Fitting a nanobody to a surface of gluconokinase

A protein surface that mixes exposed leucines with charged side chains poses a chemical problem: a binder must cover the greasy patches without stranding the charges away from water or a partner. Here that surface belonged to gluconokinase from Adhaeretor mobilis, and the binder was a nanobody. All structures and effects on binding were computed rather than measured.

Target sequence: MHDSDSITHMLQSRTHSQWCLFFAGVQGAGKSTVALRTGVEIGCPYVDADDYHSEAAIQLMSAGKGVDELGEQYREQWLQRVIGACRTHHLIGLNVACACSLLTKSLRAEAVLSISDLGAEARVVFLDCSKDELCRRLTARDAKGQHFARLSMLDGQLEALELPIADEESNVVVINADDRDPARVACRAWLASSQLHPFRDLD

Starting nanobody: QVQLVESGGGLVQPGGSLRLSCAASRSLDDFLLVGWYRQAPGKERESVASHTFTDRISYADSVKGRFTISRDNAKNTVYLQMNSLKPEDTAVYYCTTLGLRLGGRSWGQGTQVTVSS

Folding the sequences together gives this model.
């Protein structure tokens, strides 16, 4: 008992205190910027789901095409690679801020369940950006010659999008992401996610 | 909160044409996306045509060159012109809109299109 059992219990308690905060939304909503800023402010790793697309998906997106052309199981397979990246951080006791579009109810549920199966707690902050602000952000990018490829991805995302329903998705909150200061959006996201139910204490 | 009313479905012979209409209760400029889906018996609902706020138009591969989506903003109406119809186009056709601050995705009640000899 007083030798190793107490240490084992303490280590097990710490592994159950990790959290993963997903930042979801369509292209242009600020997912990567807000997630990265959150990671800096809180002191946790940042994971970007776009880094885990297959080479074929990257080529399609660079040509202005959506990833849905890769088959109906592609998004689930991609999501599991993202969860794997989050797992590596959780196994060494770290929390995670993750940028991941999570456009459908089934993908959000799978992300939450997959993180819960790791013994961590997941929450999704869906970044809701108005039509006017999306238009402004897309127009601002037009001068850089990347406009066509990103518009094609956004179109596919709009076709696939299922907005979160609060009564049916208890781990998901929606916040207004129109603010052009990512620090204020990150603060809003953190406060909203914290008010769903308390995260367990860190060490 | 958004209401969509489809019309123009019916029975038509293979090779025939139909034009579907969808009257929206709001200006079409309020939406990020307007479009048409269809659901054949025993199948999942699938996208047929869409027109996004960026003026991009997309079609399912199975209807490219035969179907044309269009809109009349003055009448708040979206159209689907369907030419060279085939028996596999038989389905209930649904008008859809996406307005993020307007309750999200909205659907009409659907209009039946039947292509048979």
């Amino acid at each position: 008992m007083h030798d190793s059992d107490s240490i084992t219990h303490m280590l097990q308690s710490r592994t159950h205190s990790q959290w993963c905060l997903f930042f979801a939304g369509v292209q242009g909503a600020g997912k990567s910027t807000v997630a990265l800023r959150t990671g800096v402010e809180i002191g946790c790793p940042y994971v970007d789901a776009d880094d885990y697309h297959s080479e074929a998906a990257i080529q399609l997106m660079s040509a202005g095409k959506g990833v849905d052309e890769l088959g109906e199981q592609y998004r689930e397979q991609w999501l599991q690679r993202v969860i794997g990246a989050c797992r590596t951080h959780h196994l060494i006791g770290l929390n995670v801020a993750c940028a991941c579009s999570l456009l459908t109810k089934s993908l959000r549920a799978e992300a939450v369940l997959s993180i819960s199966d790791l013994g961590a707690e997941a929450r999704v902050v869906f970044l809701d950006c108005s039509k006017d602000e999306l238009c402004r952000r897309l127009t601002a990018r037009d001068a850089k010659g990347q406009h066509f490829a990103r518009l094609s991805m956004l179109d596919g995302q709009l076709e696939a999008l299922e907005l979160p329903i609060a009564d049916e998705e208890s781990n998901v909150v929606v916040i207004n992401a129109d603010d052009r200061d990512p620090a204020r959006v990150a603060c809003r996201a953190w406060l909203a996610s914290s008010q769903l139910h308390p995260f367990r204490d860190l060490d | 909160q958004v209401q969509l009313v489809e019309s123009g479905g019916g029975l038509v012979q293979p090779g025939g044409s139909l034009r579907l209409s969808c009257a929206a209760s709001r200006s079409l400029d309020d939406f990020l996306l307007v479009g048409w889906y269809r659901q054949a018996p025993g199948k999942e609902r699938e996208s047929v045509a869409s027109h996004t706020f960026t003026d991009r138009i997309s079609y399912a591969d199975s209807v490219k060159g035969r179907f044309t989506i269009s809109r009349d903003n003055a009448k708040n109406t979206v159209y689907l012109q369907m030419n060279s119809l085939k028996p596999e186009d038989t389905a209930v056709y649904y008008c859809t809109t996406l307005g993020l601050r307007l309750g999200g995705r909205s659907w009409g009640q659907g209009t039946q299109v039947t292509v048979s000899s």

Numbering is sequential along each chain and follows no antibody scheme. Each candidate was made from, and compared with, the parent sequence, meaning the best design up to that point.

Together, L32M in CDR1 and R101S in CDR3 were predicted to disfavor binding. Binder L32 had rested against target K131, L134 and L158, while binder R101 formed salt bridges with target D128 and D178. Serine cannot replace that charge, and methionine is more flexible than leucine. Either could have mattered, but the candidate had no reliable pose to inspect.

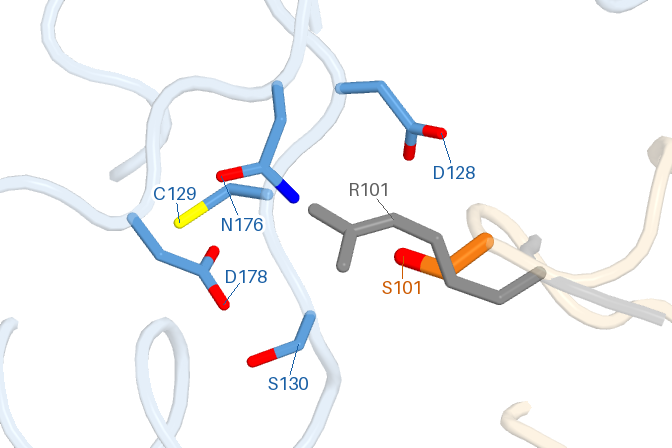
R101S beside target D128, S130 and D178, with the old side chain gray, the new one orange and target residues blue. Only one of the repeated predictions is pictured each time, with dashes for its possible hydrogen bonds; the text counts only contacts that most of the models share.

The binder was next altered by I57V in CDR2 and R105V in CDR3, and its predicted grip tightened. Arginine had hydrogen-bonded to the target backbone at L158 and E159; the valine replacing it lay against target L163. The pose shifted, bringing the binder's framework Y37 onto L163 and its E44 into a salt bridge with target K105, while its S50 lost a hydrogen bond to target E159. Binder V57 only grazed E159. Better coverage of the exposed leucine plausibly helped, though neither change was tested alone. Both entered the parent sequence.

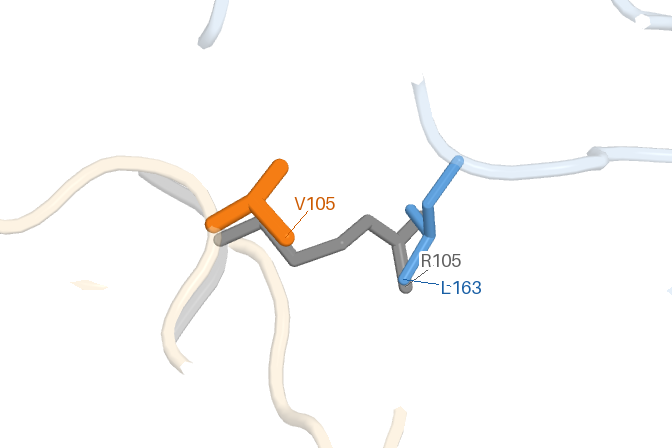
R105V beside target L163, with the old binder laid onto the new pose.

For R101G with V105R, predicted binding was much lower. Binder R101 now only skimmed target S130, N176 and D178, whereas V105 covered target L163. No dependable pose emerged, but restoring arginine may have spoiled that nonpolar contact, and glycine may have slackened the loop.

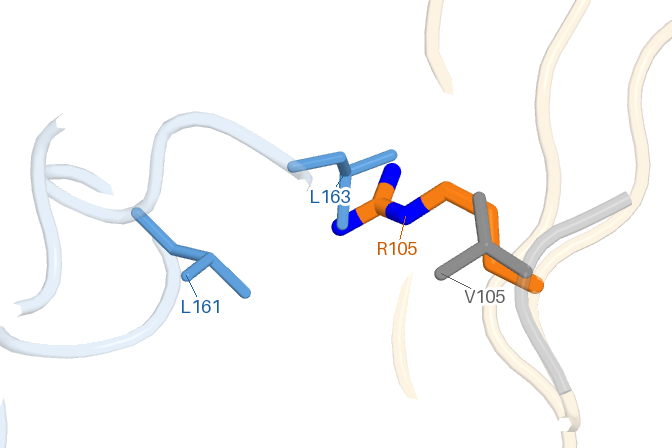
V105R laid onto the parent's pose, near target L161 and L163.

Carrying L32Y and F53W, the nanobody was predicted to be a far weaker binder than the parent sequence. Its L32 and its CDR2 residue F53 had shared a patch around target K131 and L158, with the phenylalanine also reaching C135 and L154. Enlarging both probably overcrowded it, although the resulting placement was uncertain.

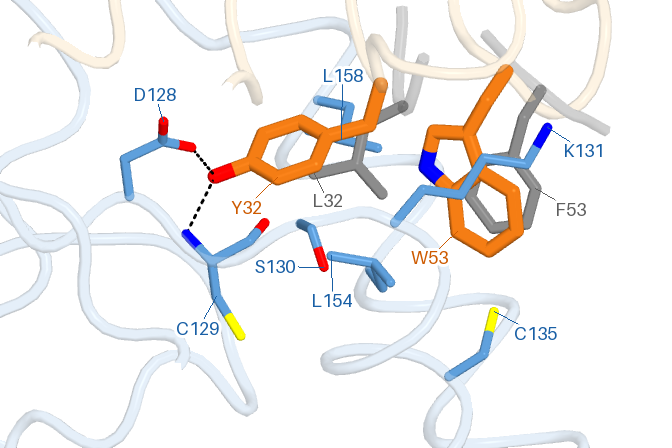
L32Y and F53W among target K131, C135, L154 and L158.

When L98V and G99K were introduced into CDR3, the computed verdict was severe impairment, with no settled pose. Binder L98 had touched target L163, and G99 had shared a backbone-to-backbone hydrogen bond with target K131. Valine has less reach than leucine, and a side chain in place of glycine could obstruct so close an approach.

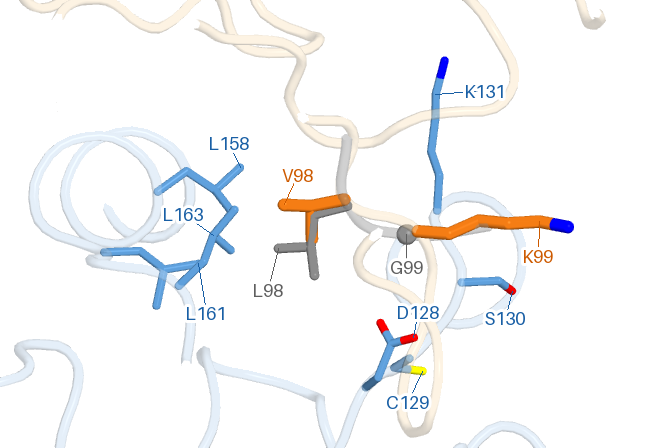
L98V and G99K laid onto the parent's pose, near target K131 and L163.

L98A with L100F, also in CDR3, strongly disfavored predicted binding. Alanine removed most of the side chain that had met target L163, while phenylalanine added bulk where binder L100 had merely brushed target D128 and S130. Without a trustworthy pose, lost packing and crowding both remained possible.

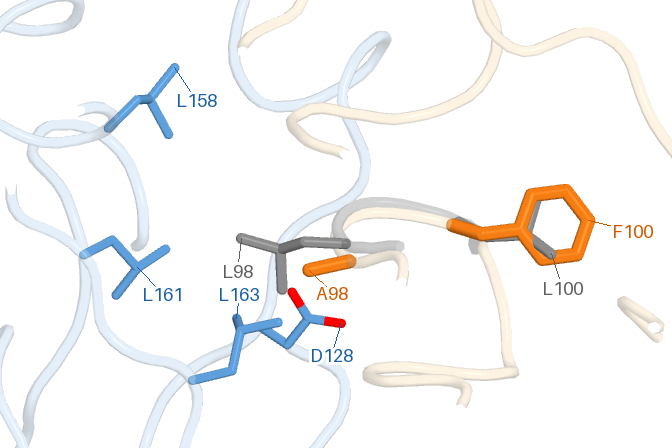
L98A and L100F with target D128, L158 and L163.

The binder was altered by R56S and G99Y, and its modelled grip loosened greatly. In CDR2, R56 had lain along target D155 and formed a salt bridge with target E159. Serine gave up that charge pairing, and tyrosine may have blocked the backbone's approach to target K131. The complex could not be placed reliably.

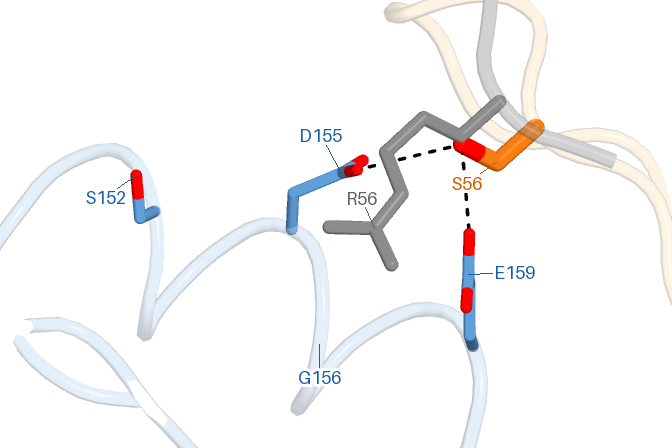
R56S near target D155 and E159.

For T52K with L98V, expected binding was far lower and the pose uncertain. Binder T52 had hydrogen-bonded to target D155 and touched L158. Lysine might seem suited to the nearby acids, but it could also have put charge against that leucine. The shortened binder residue 98 was again a suspect.

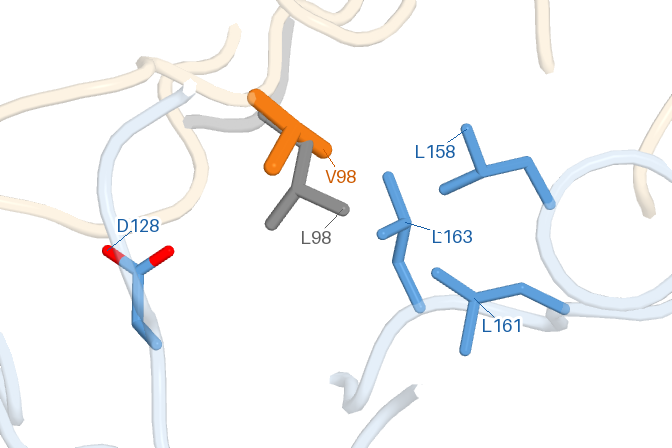
L98V laid onto the parent's pose, near target L158, L161 and L163.

Carrying F53L and G104Y, the candidate was expected to bind much more weakly than the parent sequence. It lost the ring that had spanned target K131, C135, L154 and L158, and gained a bulky side chain where the CDR3 backbone had bonded to target D128. No firm pose was available to separate these possible costs.

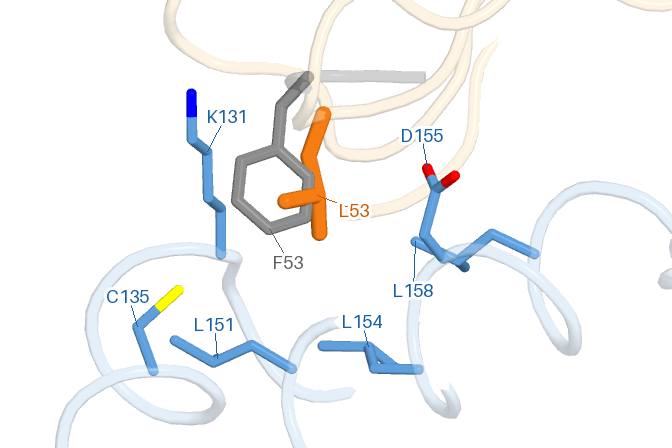
F53L among target K131, C135, L154 and L158.

With S58N and G104N introduced, the prediction was again a large impairment, without a clear binding geometry. Binder S58 had made only glancing contact with target E159, while the backbone of G104 bonded to target D128. That bond may depend on a loop shape that glycine adopts most easily.

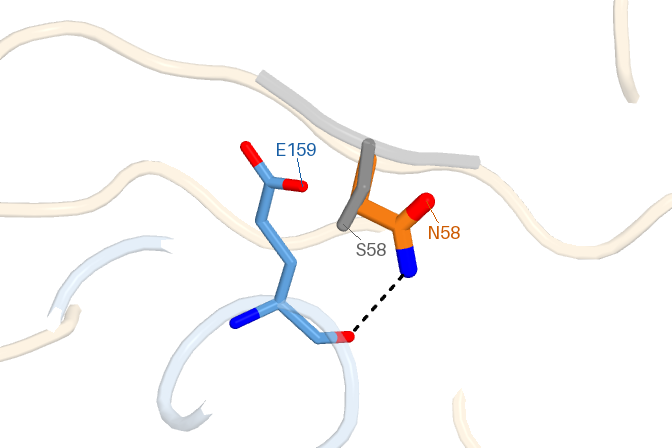
S58N beside target E159.

L32Q and S58Y together heavily disfavored binding in the prediction. Glutamine put a polar amide where leucine had met target L134 and L158, and tyrosine added bulk near target E159. Burying an unpaired amide is costly, which offers one explanation, though no convincing pose confirmed it.

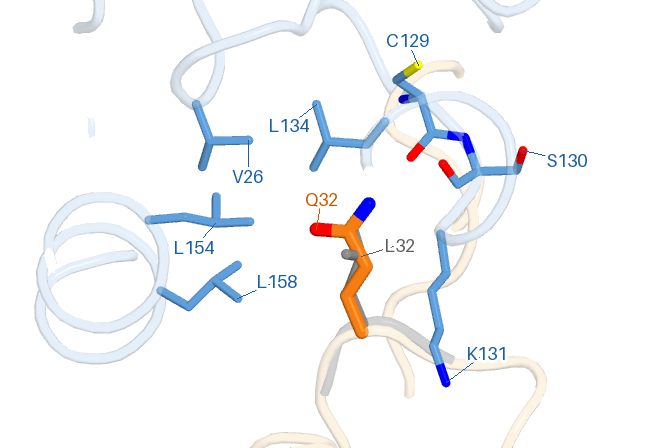
L32Q laid onto the parent's pose, near target K131, L134 and L158.

The binder was altered by F31V in CDR1 and S58T in CDR2, and its computed grip tightened. Before and after, position 31 just grazed target K131, and position 58 target E159. Elsewhere, binder D30 came near the like-charged target D132, and binder R56 stopped packing against target D155. These contacts did not explain the gain. Both changes were carried forward.

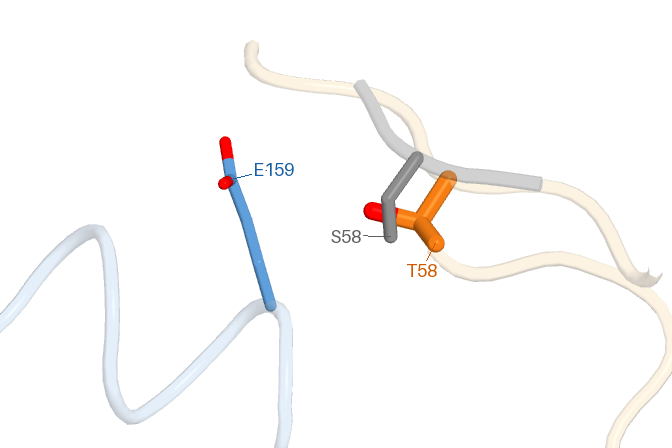
S58T beside target E159.

For L32W with G99S, modelled binding fell sharply and no credible pose remained. Tryptophan may have been too large for leucine's place against target K131 and L134, and even a small serine may have disturbed the glycine's backbone bond to K131.

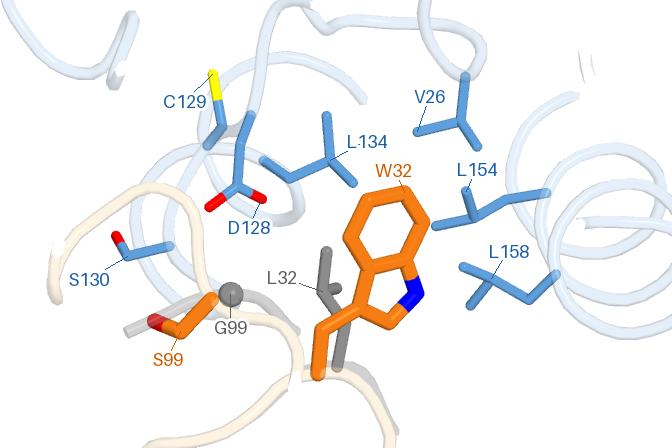
L32W and G99S laid onto the parent's pose, near target D128, L134 and L158.

Carrying T52L and L100N, the nanobody was predicted to be a stronger binder than the parent sequence. Binder T52 had by now lost its hydrogen bond to target D155, and leucine offered a more nonpolar partner for the remaining contact, target L158. Asparagine kept a light touch on target D128, S130 and N176, polar surroundings that plausibly suited it better than leucine. Binder T58 also settled against target E159. The pair shared the credit and joined the parent sequence.

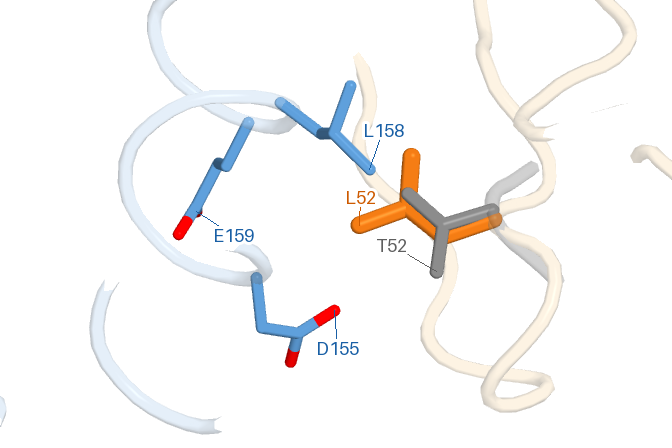
T52L near target D155, L158 and E159.

When L52Y and G103L were introduced, the computed verdict was impairment. Tyrosine kept contact with target L158 and added E159, but leucine at 103 lost glycine's faint contact with target D128 and N176. Binder F53 no longer packed against target C135, nor T54 against target D155, and a salt bridge from binder R101 to target D132 disappeared. Those losses apparently outweighed the local gain.

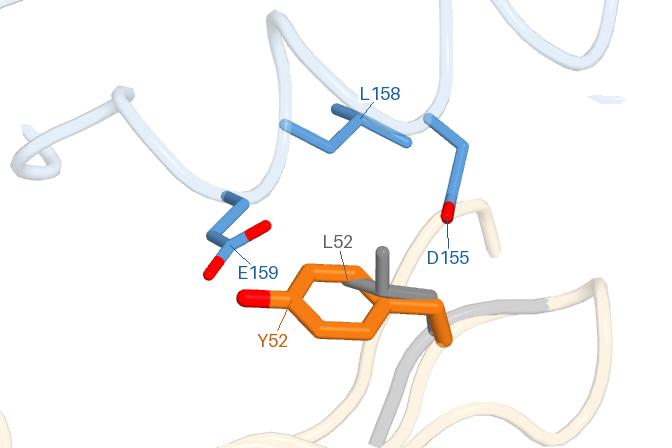
L52Y near target D155, L158 and E159.

V31F with G99S strongly disfavored predicted binding, leaving the pose unresolved. Binder V31 had only skimmed target K131, whereas the backbone of G99 now bonded to both target D128 and K131. Since earlier parents had accommodated F31, serine was the likelier cause of so large a drop.

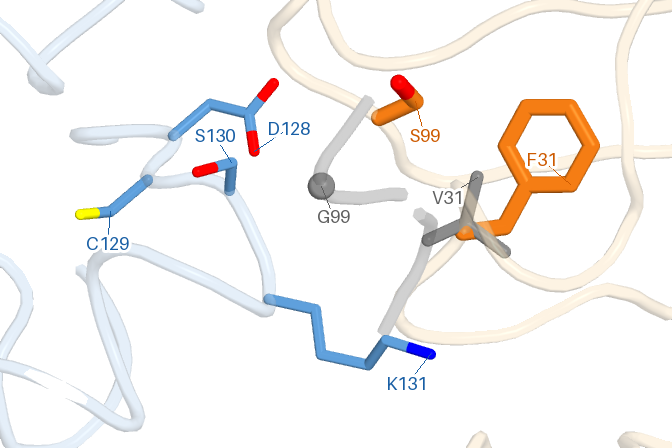
G99S and V31F with target D128, S130 and K131.

The binder was altered by G99S and G103R, and its expected grip became much looser. Arginine near target D128 might have offered a salt bridge, but no reliable complex emerged. Replacing both glycines probably hindered CDR3 from laying its backbone against target D128 and K131.

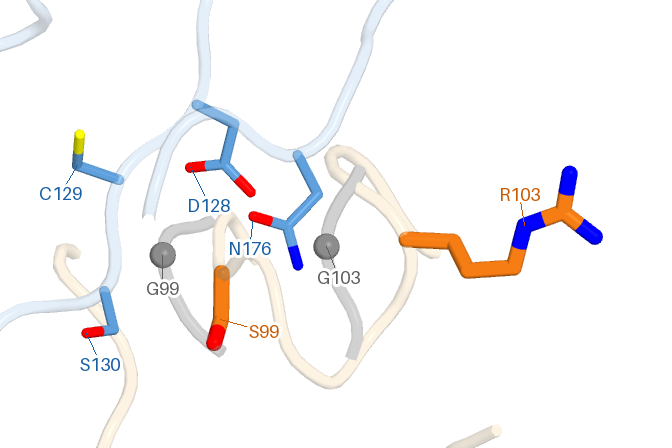
G99S and G103R with target D128, S130 and N176.

For L33I in CDR1 with G103L, computed binding was far lower. Isoleucine packed against target L158, where leucine had only brushed L158, L161 and L163. Binder L103 again found no steady partner, and G104 lost its backbone bond to target D128, suggesting a disturbed CDR3, although the isoleucine may also have contributed.

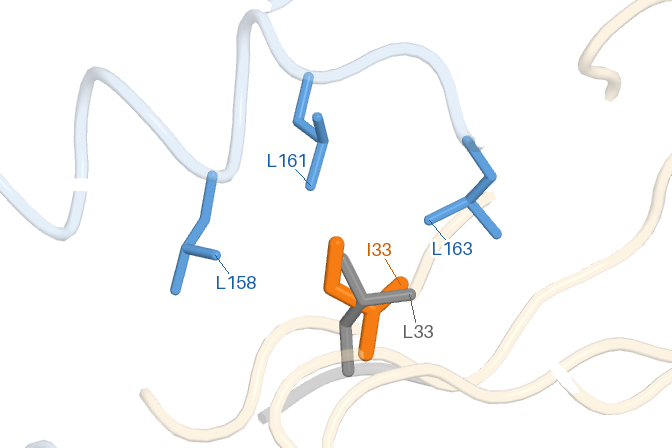
L33I near target L158, L161 and L163.

The best design overall carried F31V, T52L, I57V, S58T, L100N and R105V. It was predicted to bind far better than the start, with a confidently modelled interface.

Final sequence: QVQLVESGGGLVQPGGSLRLSCAASRSLDDVLLVGWYRQAPGKERESVASHLFTDRVTYADSVKGRFTISRDNAKNTVYLQMNSLKPEDTAVYYCTTLGNRLGGVSWGQGTQVTVSS

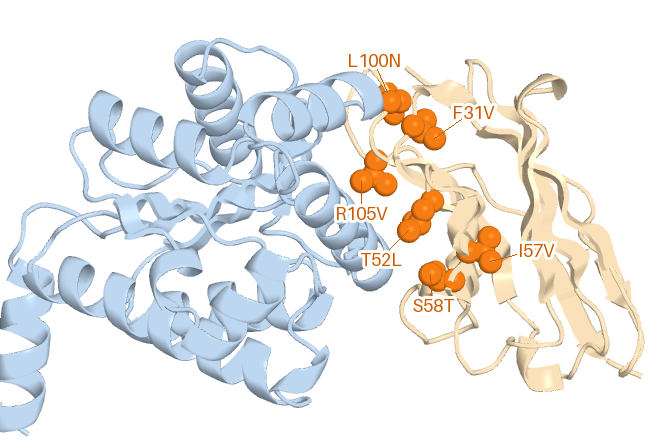
The final complex, with the target pale blue, the binder pale orange and side chains that differ from the start as orange spheres.

The predictions favor nonpolar side chains of well-matched size over this target's leucines. Binder L32, L52 and F53 gather around target L158, while binder Y37, L98, V105 and W107 cover target L163. Around them, binder R56 pairs with target D155 and E159, R101 with target D132, and E44 with target K105. Binder T54 adds a hydrogen bond to D155, and modest polar residues appear to suit binder positions 58 and 100.

They also favor glycine at binder positions 99, 103 and 104, where CDR3 runs close to target D128 and K131. Changes best avoided are adding side chains there, putting bulky or polar residues at binder position 32, shortening L98 and replacing F53. Because changes always came in pairs, each single-position preference remains an inference.